Substitutions in an antibody Fv against ribosomal RNA large subunit methyltransferase H

The surface this antibody covers on bacterial ribosomal RNA large subunit methyltransferase H is mostly helical. A helix near the N-terminus presents charged side chains interspersed with leucine, alanine, histidine and tyrosine, and beside it lies a lysine- and glutamate-bearing stretch from near the C-terminus.

Target sequence: MAKMIFLTVGSLKNKACLALQEEYLGRIRHYTSCELIEARDATQKIPESENLLKKIGSGDFVVLLDEKGKTVSSTGLAQQIQKWNGQGLKRVVWIVGGAFGVAEEIKKKANLVLSLSSLTLPHELARVVFFEQIYRAFTILKGEKYHHE

Starting Fv: VH: EVQLQESGPSLVKPSQTLSLTCSVTGDSLKDVMWSWIRKFPGNKLEYMGYIYDPDNKNYHPSLKSRISITRDTSKNQYYLQLNSVTTEDTATYYCASFEGDVWGAGTTVTVSS VL: DIVLTQSPATLSVTPGDSVSLSCRASQSIRVSLHWYQQKSHESPRLLIKYNFLLNSGIPSRFSGSGSGTDFTLSINSVETEDFGMYFCQQVFSVHQTFGGGTKLEIK

A model of the two together, with the target as the first chain:
Amino acid sequence: MAKMIFLTVGSLKNKACLALQEEYLGRIRHYTSCELIEARDATQKIPESENLLKKIGSGDFVVLLDEKGKTVSSTGLAQQIQKWNGQGLKRVVWIVGGAFGVAEEIKKKANLVLSLSSLTLPHELARVVFFEQIYRAFTILKGEKYHHE
Amino acid sequence: EVQLQESGPSLVKPSQTLSLTCSVTGDSLKDVMWSWIRKFPGNKLEYMGYIYDPDNKNYHPSLKSRISITRDTSKNQYYLQLNSVTTEDTATYYCASFEGDVWGAGTTVTVSS
Amino acid sequence: DIVLTQSPATLSVTPGDSVSLSCRASQSIRVSLHWYQQKSHESPRLLIKYNFLLNSGIPSRFSGSGSGTDFTLSINSVETEDFGMYFCQQVFSVHQTFGGGTKLEIK
Repeated sequence: MAKMIFLTVGSLKNKACLALQEEYLGRIRHYTSCELIEARDATQKIPESENLLKKIGSGDFVVLLDEKGKTVSSTGLAQQIQKWNGQGLKRVVWIVGGAFGVAEEIKKKANLVLSLSSLTLPHELARVVFFEQIYRAFTILKGEKYHHE
Repeated sequence: EVQLQESGPSLVKPSQTLSLTCSVTGDSLKDVMWSWIRKFPGNKLEYMGYIYDPDNKNYHPSLKSRISITRDTSKNQYYLQLNSVTTEDTATYYCASFEGDVWGAGTTVTVSS
Repeated sequence: DIVLTQSPATLSVTPGDSVSLSCRASQSIRVSLHWYQQKSHESPRLLIKYNFLLNSGIPSRFSGSGSGTDFTLSINSVETEDFGMYFCQQVFSVHQTFGGGTKLEIK
């Protein structure tokens, strides 16, 4: 199973969001090897995206979360993760941008660009929603009652 | 409301295997991760490990060679097995939810000849 | 293992005092710290999860602060039912650990 790298911008400042991030990360670690990497934030999009690029390795499968990406259902996200497991990928890097979004160079390096929702979300809440959806995807793959459908 | 209750022997001889059962009752389907924790004489707490499913378990490294945590979801029961016990394994044993918001009443186990 | 050091070992106070209990981690655990109360002959009671989230049914006089390696449990205006042992627990690592505890006792 590929290691999941959650590459994010800076630390969360809202205490409730920070606590929820840690709760979902703790739950995700029970399903798969994963690591949170908090790249240094910046005051502008391009320098911030350069900090993200420094954390992406050669041969990484890069998934970018972007409002304009392909919208997936919770079941669709689970199916995508299952597909990667079948492909023998070594590292899957999920990029969650900051308040500025990401520069075009990051979009060009992405192997897949996904959107969690057609709604615009504050970046800290979007990060929490992302971790909840990854956790939910694993519960779907295991047939657990957390996901109701 | 979810309730947890530990059961098993209160006395075990050295070198034997300690076997405990955690029974889960109430509306328990919210949480699927369960832990075993023990409290030694002198109020020291040790997190022993947890189980999510048969392929997803984690044990404290100091216990790894001696401990087994298993489950039977059809009975809503979780089991602790600790092999080759010594007097240093004398403690009150608790089962608890992973988040720590629900604990059993605890069961005291003495390891003595 | 991540070592949690609680101080003081014992804290004697009069009801109505405000107190702070310390928990220090041997490495950064971000905010992945829980606080428990345990009274004699009872199971531990979760007070605060992830340093900031007050557990259901816990009075608002309890609060957590800090991050990284230094954490504080604050009790604003201690009540007689608050006396007992207090433990911190880190949930940052899959190999979770507890602090040695602080006894809060009546002066």

All structures here are computed, and every statement about binding is a prediction from the modelled interface, with nothing measured. Numbering is sequential along each chain.

At the start, the light chain lies along the target helix from Lys15 to Glu23, while the heavy chain surrounds target His30 and reaches Arg27, Tyr31, Lys142 and Glu144. Each step makes a substitution in the reference, meaning the best design so far, and is judged against it.

Step 1, heavy-chain F98W in CDR-H3, is predicted to be beneficial. Phenylalanine rests against target His30, and tryptophan keeps that contact while adding a hydrogen bond, which its indole NH makes possible. Nearby, heavy-chain Tyr50 and Tyr52 lose their hydrogen bonds to target His30 and Tyr31 respectively, but Tyr52 gains contact with target Lys142. Light-chain Phe52 reaches target Ala19, and the light-chain Val91 backbone bonds to target Arg29. The benefit may reflect both the indole and this resettling. F98W is carried into the reference.

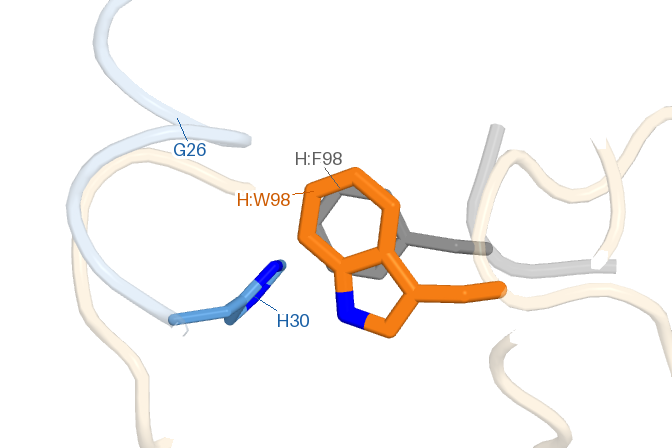
Heavy-chain F98W beside target Gly26 and His30, with the old side chain in gray, the new one in orange and target residues in blue. These views use one predicted model apiece and draw its polar contacts as dashes; some don't hold up in repeat predictions, and the text doesn't count them.

In step 2, light-chain F92E in CDR-L3 makes the Fv far less likely to bind, by the model. Phe92 hydrogen-bonds to target Arg29 through its backbone, which glutamate could also do, yet the variant cannot be placed reliably on the target. The ring may help hold the loop in shape, and an acid near the arginine is apparently no replacement.

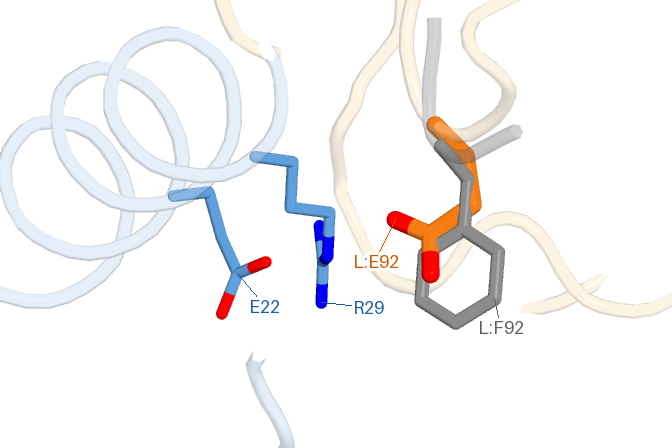
Light-chain F92E with target Glu22 and Arg29.

Step 3, light-chain S32G in CDR-L1, is predicted to be strongly deleterious. The serine hydrogen-bonds to target Glu22. Glycine removes the hydroxyl and loosens the backbone, and either could matter, but there is no trustworthy model of the new complex to inspect.

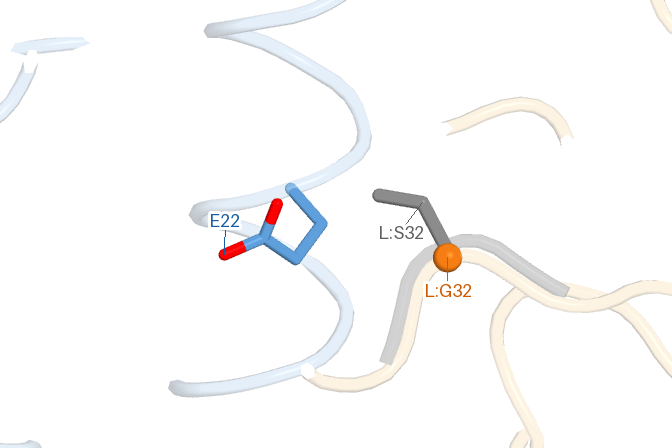
Light-chain S32G with target Glu22.

Light-chain F52Q, in CDR-L2, is step 4, and its predicted effect is also strongly deleterious. The phenylalanine lies against target Lys15 and Ala19, where lysine methylenes and an alanine methyl offer a nonpolar surface. Glutamine probably covers this poorly, although the variant's position is too uncertain to show it.

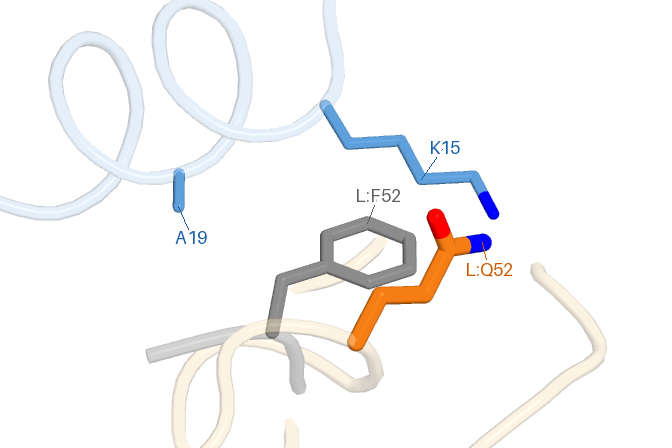
Light-chain F52Q with target Lys15 and Ala19.

With heavy-chain D53G in CDR-H2, step 5, the design is less likely to bind, by the model. In this reference the aspartate only grazes target Lys142, and glycine only grazes target Glu144. The larger changes are elsewhere: heavy-chain Asp27 and Leu29 let go of target Lys145, and heavy-chain Tyr52 trades target Lys142 for His30. Heavy-chain Met33 gains target Arg27, which seemingly does not repay the losses on the C-terminal stretch.

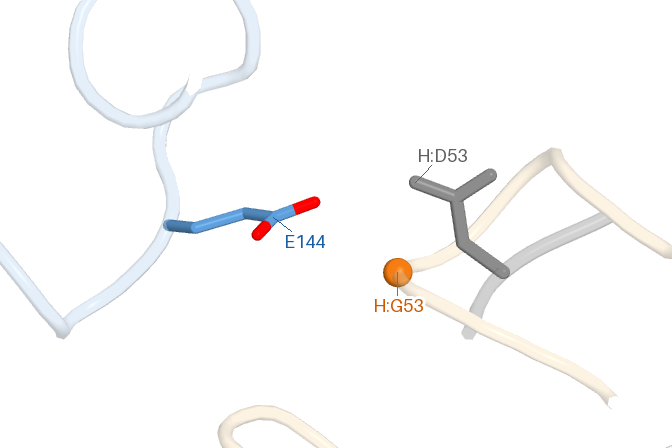
Heavy-chain D53G near target Glu144, with the old binder laid onto the new pose.

Step 6, light-chain F92W, is predicted to be strongly deleterious. The reference has a backbone bond to target Arg29 here, whereas the variant yields no dependable arrangement of the complex. Aromatic character alone is evidently insufficient, perhaps because the larger ring does not fit the space phenylalanine occupies.

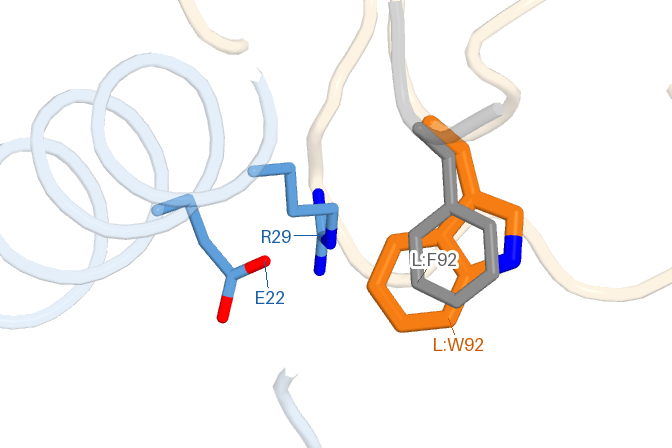
Light-chain F92W with target Glu22 and Arg29.

Step 7 introduces light-chain S32Y and, by the model, leaves the Fv much less likely to bind. Tyrosine has a hydroxyl, but carries it much farther out than the serine that bonds to target Glu22. Its contacts cannot be established. Taken with glycine, the result suggests that this site needs a side chain both small and able to hydrogen-bond.

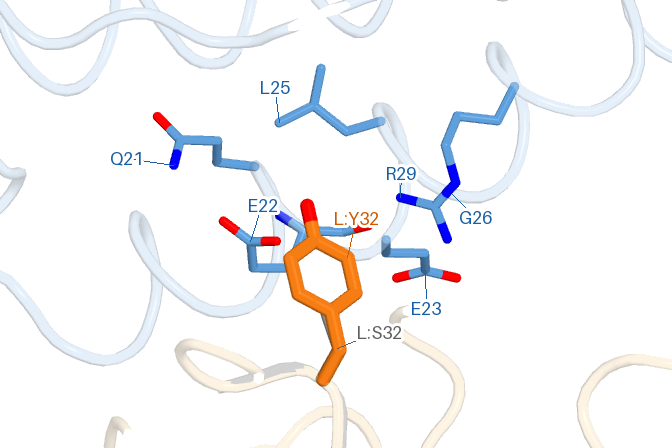
Light-chain S32Y laid onto the earlier design's pose, among target residues including Glu22, Leu25, Gly26 and Arg29.

The prediction for step 8, light-chain F52M, is strongly deleterious. Methionine is hydrophobic, yet no convincing complex emerges to show it taking over the contacts with target Lys15 and Ala19. Since glutamine also fares badly, the flat, rigid ring probably matters beyond simple hydrophobicity.

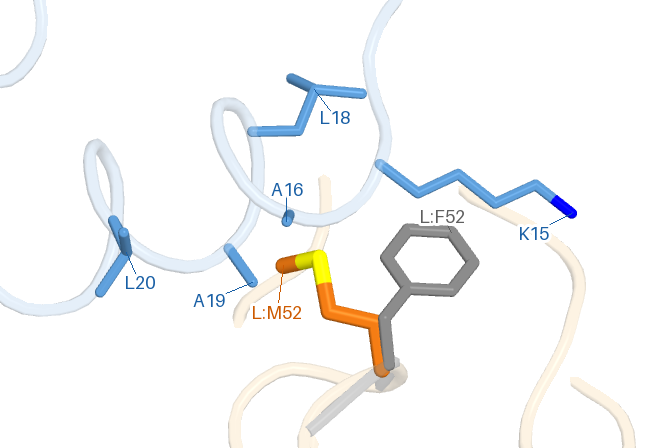
Light-chain F52M laid onto the earlier design's pose, near target Lys15, Leu18 and Ala19.

Heavy-chain D53H, step 9, is predicted to be deleterious. Histidine sits against target Glu144, replacing aspartate's marginal touch on Lys142. However, heavy-chain Asp27 loses its salt bridge to target Lys145, heavy-chain Tyr52 leaves target Lys142, and the hydrogen bond to target His30 passes from heavy-chain Trp98 to Tyr50. As with glycine, the cost may lie in disturbing the neighbours.

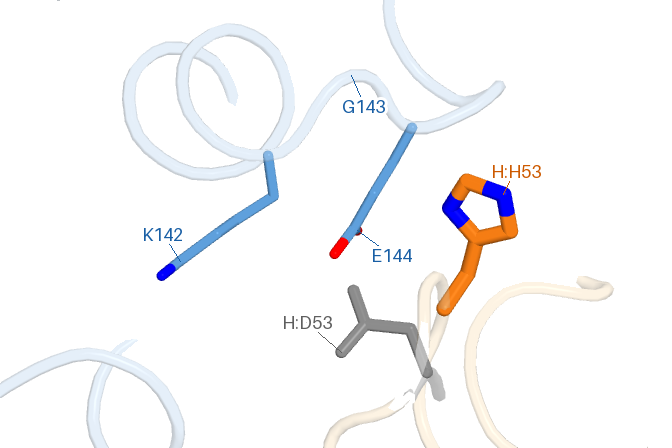
Heavy-chain D53H near target Lys142, Gly143 and Glu144, with the old binder laid onto the new pose.

Step 10, heavy-chain M33A in CDR-H1, makes the design far more likely to bind, by the model. Alanine still touches target His30, as methionine does, and heavy-chain Tyr52 and Asn56 now close in on that histidine. Heavy-chain Tyr50 withdraws from it and Trp98 loses its hydrogen bond, while light-chain Arg30 gains contact with target Leu36. A plausible reading is that the long methionine keeps CDR-H2 at a distance, and a methyl group lets it approach. M33A joins F98W in the reference.

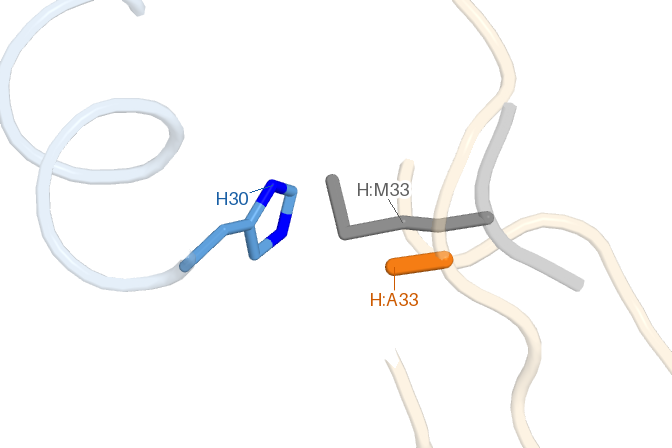
Heavy-chain M33A with target His30.

In step 11, heavy-chain Y52L in CDR-H2 is predicted to be deleterious. Tyrosine spans target His30, Tyr31, Lys142 and Glu144 and hydrogen-bonds to the glutamate, tying the two parts of the site together. Leucine reaches only Tyr31. Heavy-chain Asp55 gains a salt bridge to target Lys142, but heavy-chain Asp53 comes near the like charge of target Glu144, and light-chain Lys49 loses its salt bridge to target Glu23. The lost reach and hydroxyl are the likely cause.

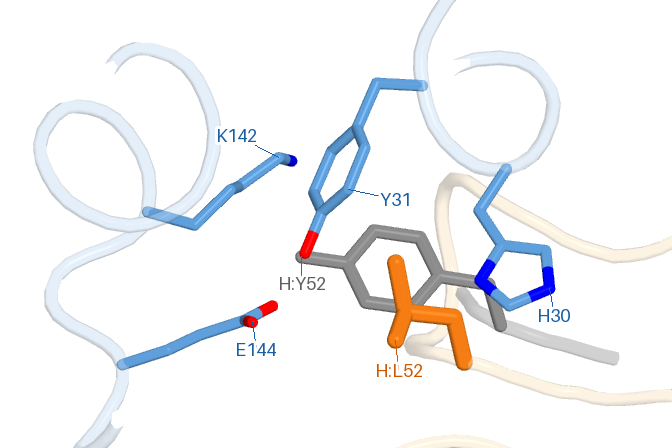
Heavy-chain Y52L with target His30, Tyr31, Lys142 and Glu144.

By the model, the Fv is also less likely to bind after step 12, heavy-chain V32G in CDR-H1. Valine leans on target Glu144, whereas glycine makes no lasting contact. Heavy-chain Asp31 replaces Leu29 against target Lys145, and heavy-chain Tyr50 replaces Asn56 against target His30. The branched valine may therefore steady the loop as well as supplying surface.

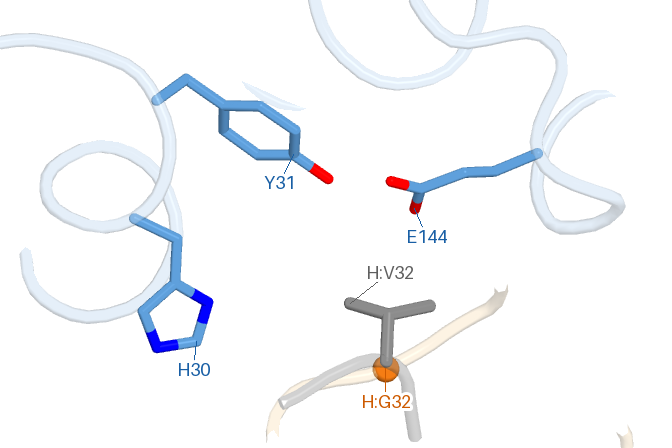
Heavy-chain V32G with target His30, Tyr31 and Glu144.

Step 13, heavy-chain N58Y in CDR-H2, is predicted to be neutral. Neither side chain engages the target consistently, so the added ring presumably has nothing to work with. The reference keeps asparagine.

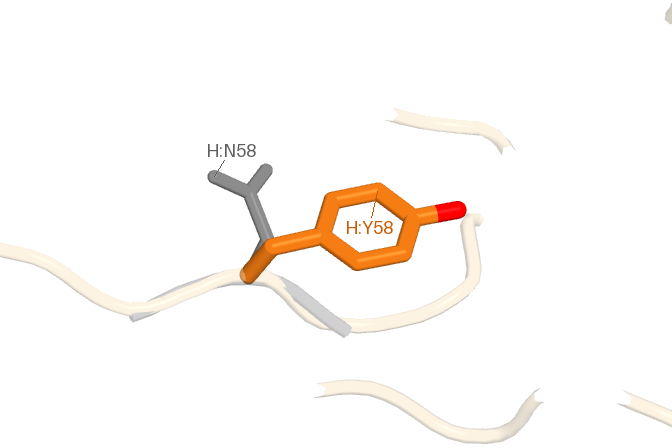
Heavy-chain N58Y, with no target residue close enough to be drawn.

Heavy-chain N56D, in the same loop, is step 14 and is predicted to be strongly deleterious. Both side chains lie against target His30, so the contacts do not explain the result. One possibility is the cost of partly burying a charge where a neutral amide sat.

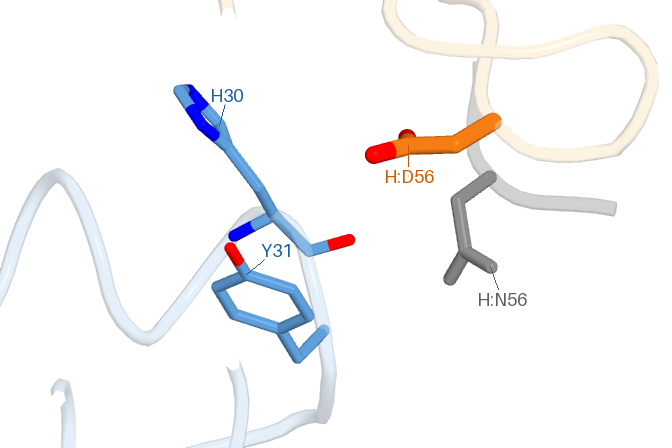
Heavy-chain N56D with target His30 and Tyr31.

Step 15, heavy-chain Y52M, gives a design much less likely to bind, by the model. Methionine retains target His30 and Tyr31 but gives up Lys142 and Glu144. Heavy-chain Leu29 also leaves target Lys145, and the bridge from light-chain Lys49 to target Glu23 goes. Hydrogen bonds gained from heavy-chain Trp98 to target His30, and from heavy-chain Asn56 to that residue's backbone, do not compensate. Like leucine, methionine points to the value of tyrosine's reach to target Glu144.

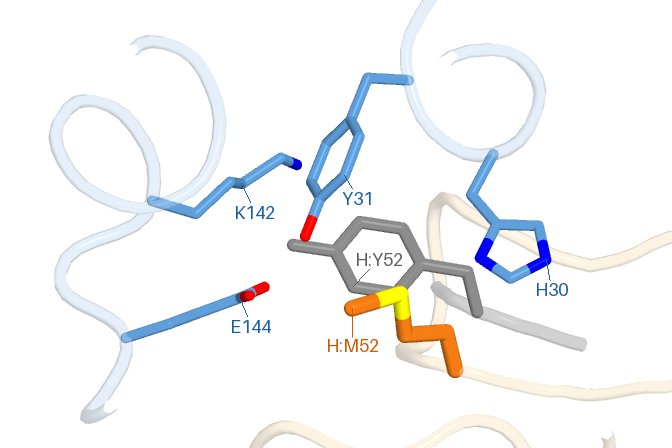
Heavy-chain Y52M with target His30, Tyr31, Lys142 and Glu144.

For step 16, light-chain F92G, the predicted effect is deleterious. The backbone hydrogen bond to target Arg29 fades to a glancing contact. Farther off, heavy-chain Asp27 and Leu29 lose target Lys145, and light-chain Lys49 loses target Glu23. Together with glutamate and tryptophan, this suggests that phenylalanine's particular shape positions the backbone.

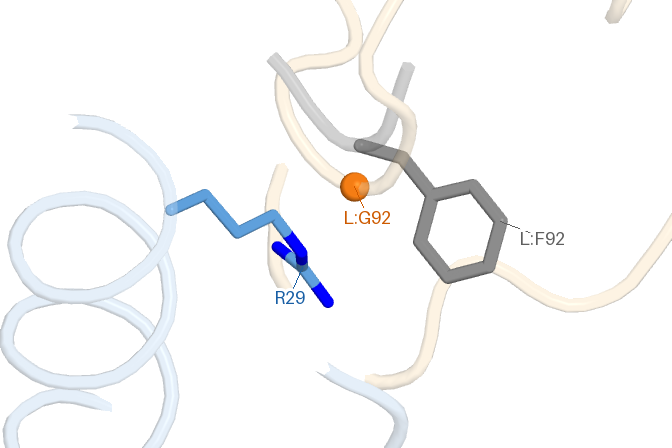
Light-chain F92G with target Arg29.

Step 17, heavy-chain D53M, is predicted to be strongly deleterious. In the present reference, aspartate forms a salt bridge with target Lys142. Uncharged methionine merely brushes target Glu144, and heavy-chain Ala33 and Asn56 both come away from target His30. Glycine, histidine and methionine all remove the negative charge and disturb other contacts, so the aspartate may help seat the heavy-chain loops.

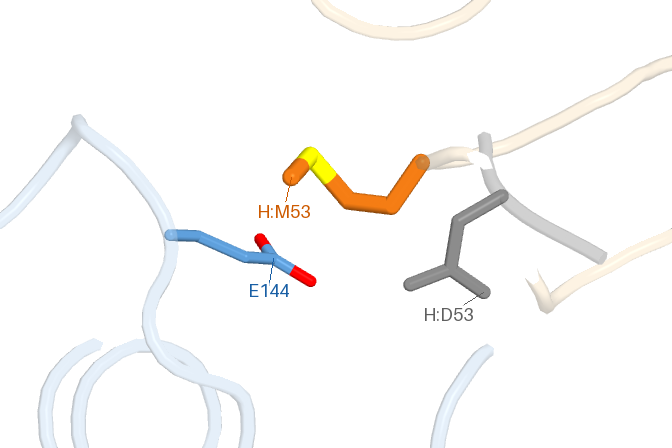
Heavy-chain D53M near target Glu144, with the old binder laid onto the new pose.

The best design overall is heavy-chain M33A/F98W with the light chain unchanged. Its interface is confidently predicted, and by the model it is far more likely to bind than the starting Fv.

Final Fv: VH: EVQLQESGPSLVKPSQTLSLTCSVTGDSLKDVAWSWIRKFPGNKLEYMGYIYDPDNKNYHPSLKSRISITRDTSKNQYYLQLNSVTTEDTATYYCASWEGDVWGAGTTVTVSS VL: DIVLTQSPATLSVTPGDSVSLSCRASQSIRVSLHWYQQKSHESPRLLIKYNFLLNSGIPSRFSGSGSGTDFTLSINSVETEDFGMYFCQQVFSVHQTFGGGTKLEIK

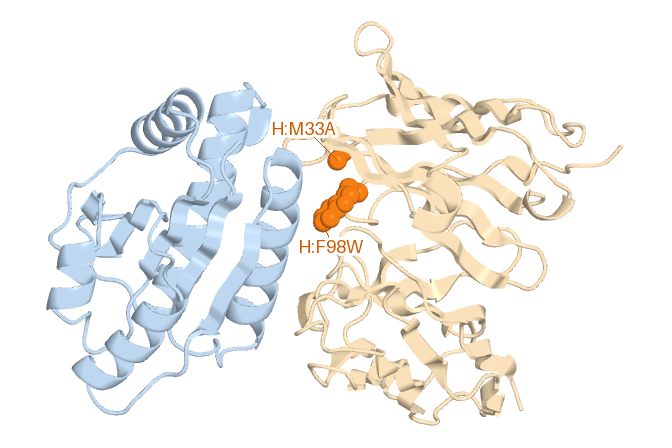
The whole final complex, with the target in pale blue, the binder in pale orange and the heavy-chain M33A/F98W side chains as orange spheres.

Against this target, the predictions favor a close fit around its His30, built from a small heavy-chain residue at 33, tryptophan at 98 and a neutral amide at 56. In the final model the tryptophan lies against target Gly26 and His30 without its earlier hydrogen bond, so shape may count for more than that bond. Toward the target's C-terminus, they favor heavy-chain Tyr52 and Val32 against target Glu144, and heavy-chain Asp53 opposite target Lys142. Heavy-chain Asp27 and Leu29 cover target Lys145, though neither is tested directly.

Along the helix, the predictions favor light-chain Ser32 bonding to target Glu22, light-chain Phe52 over target Lys15, and light-chain Phe92 with its backbone bonded to target Arg29. They argue against glycine at the contact positions where it is tried, new acids at heavy-chain 56 or light-chain 92, extra bulk at light-chain 32 or 92, and non-aromatic replacements at position 52 of either chain.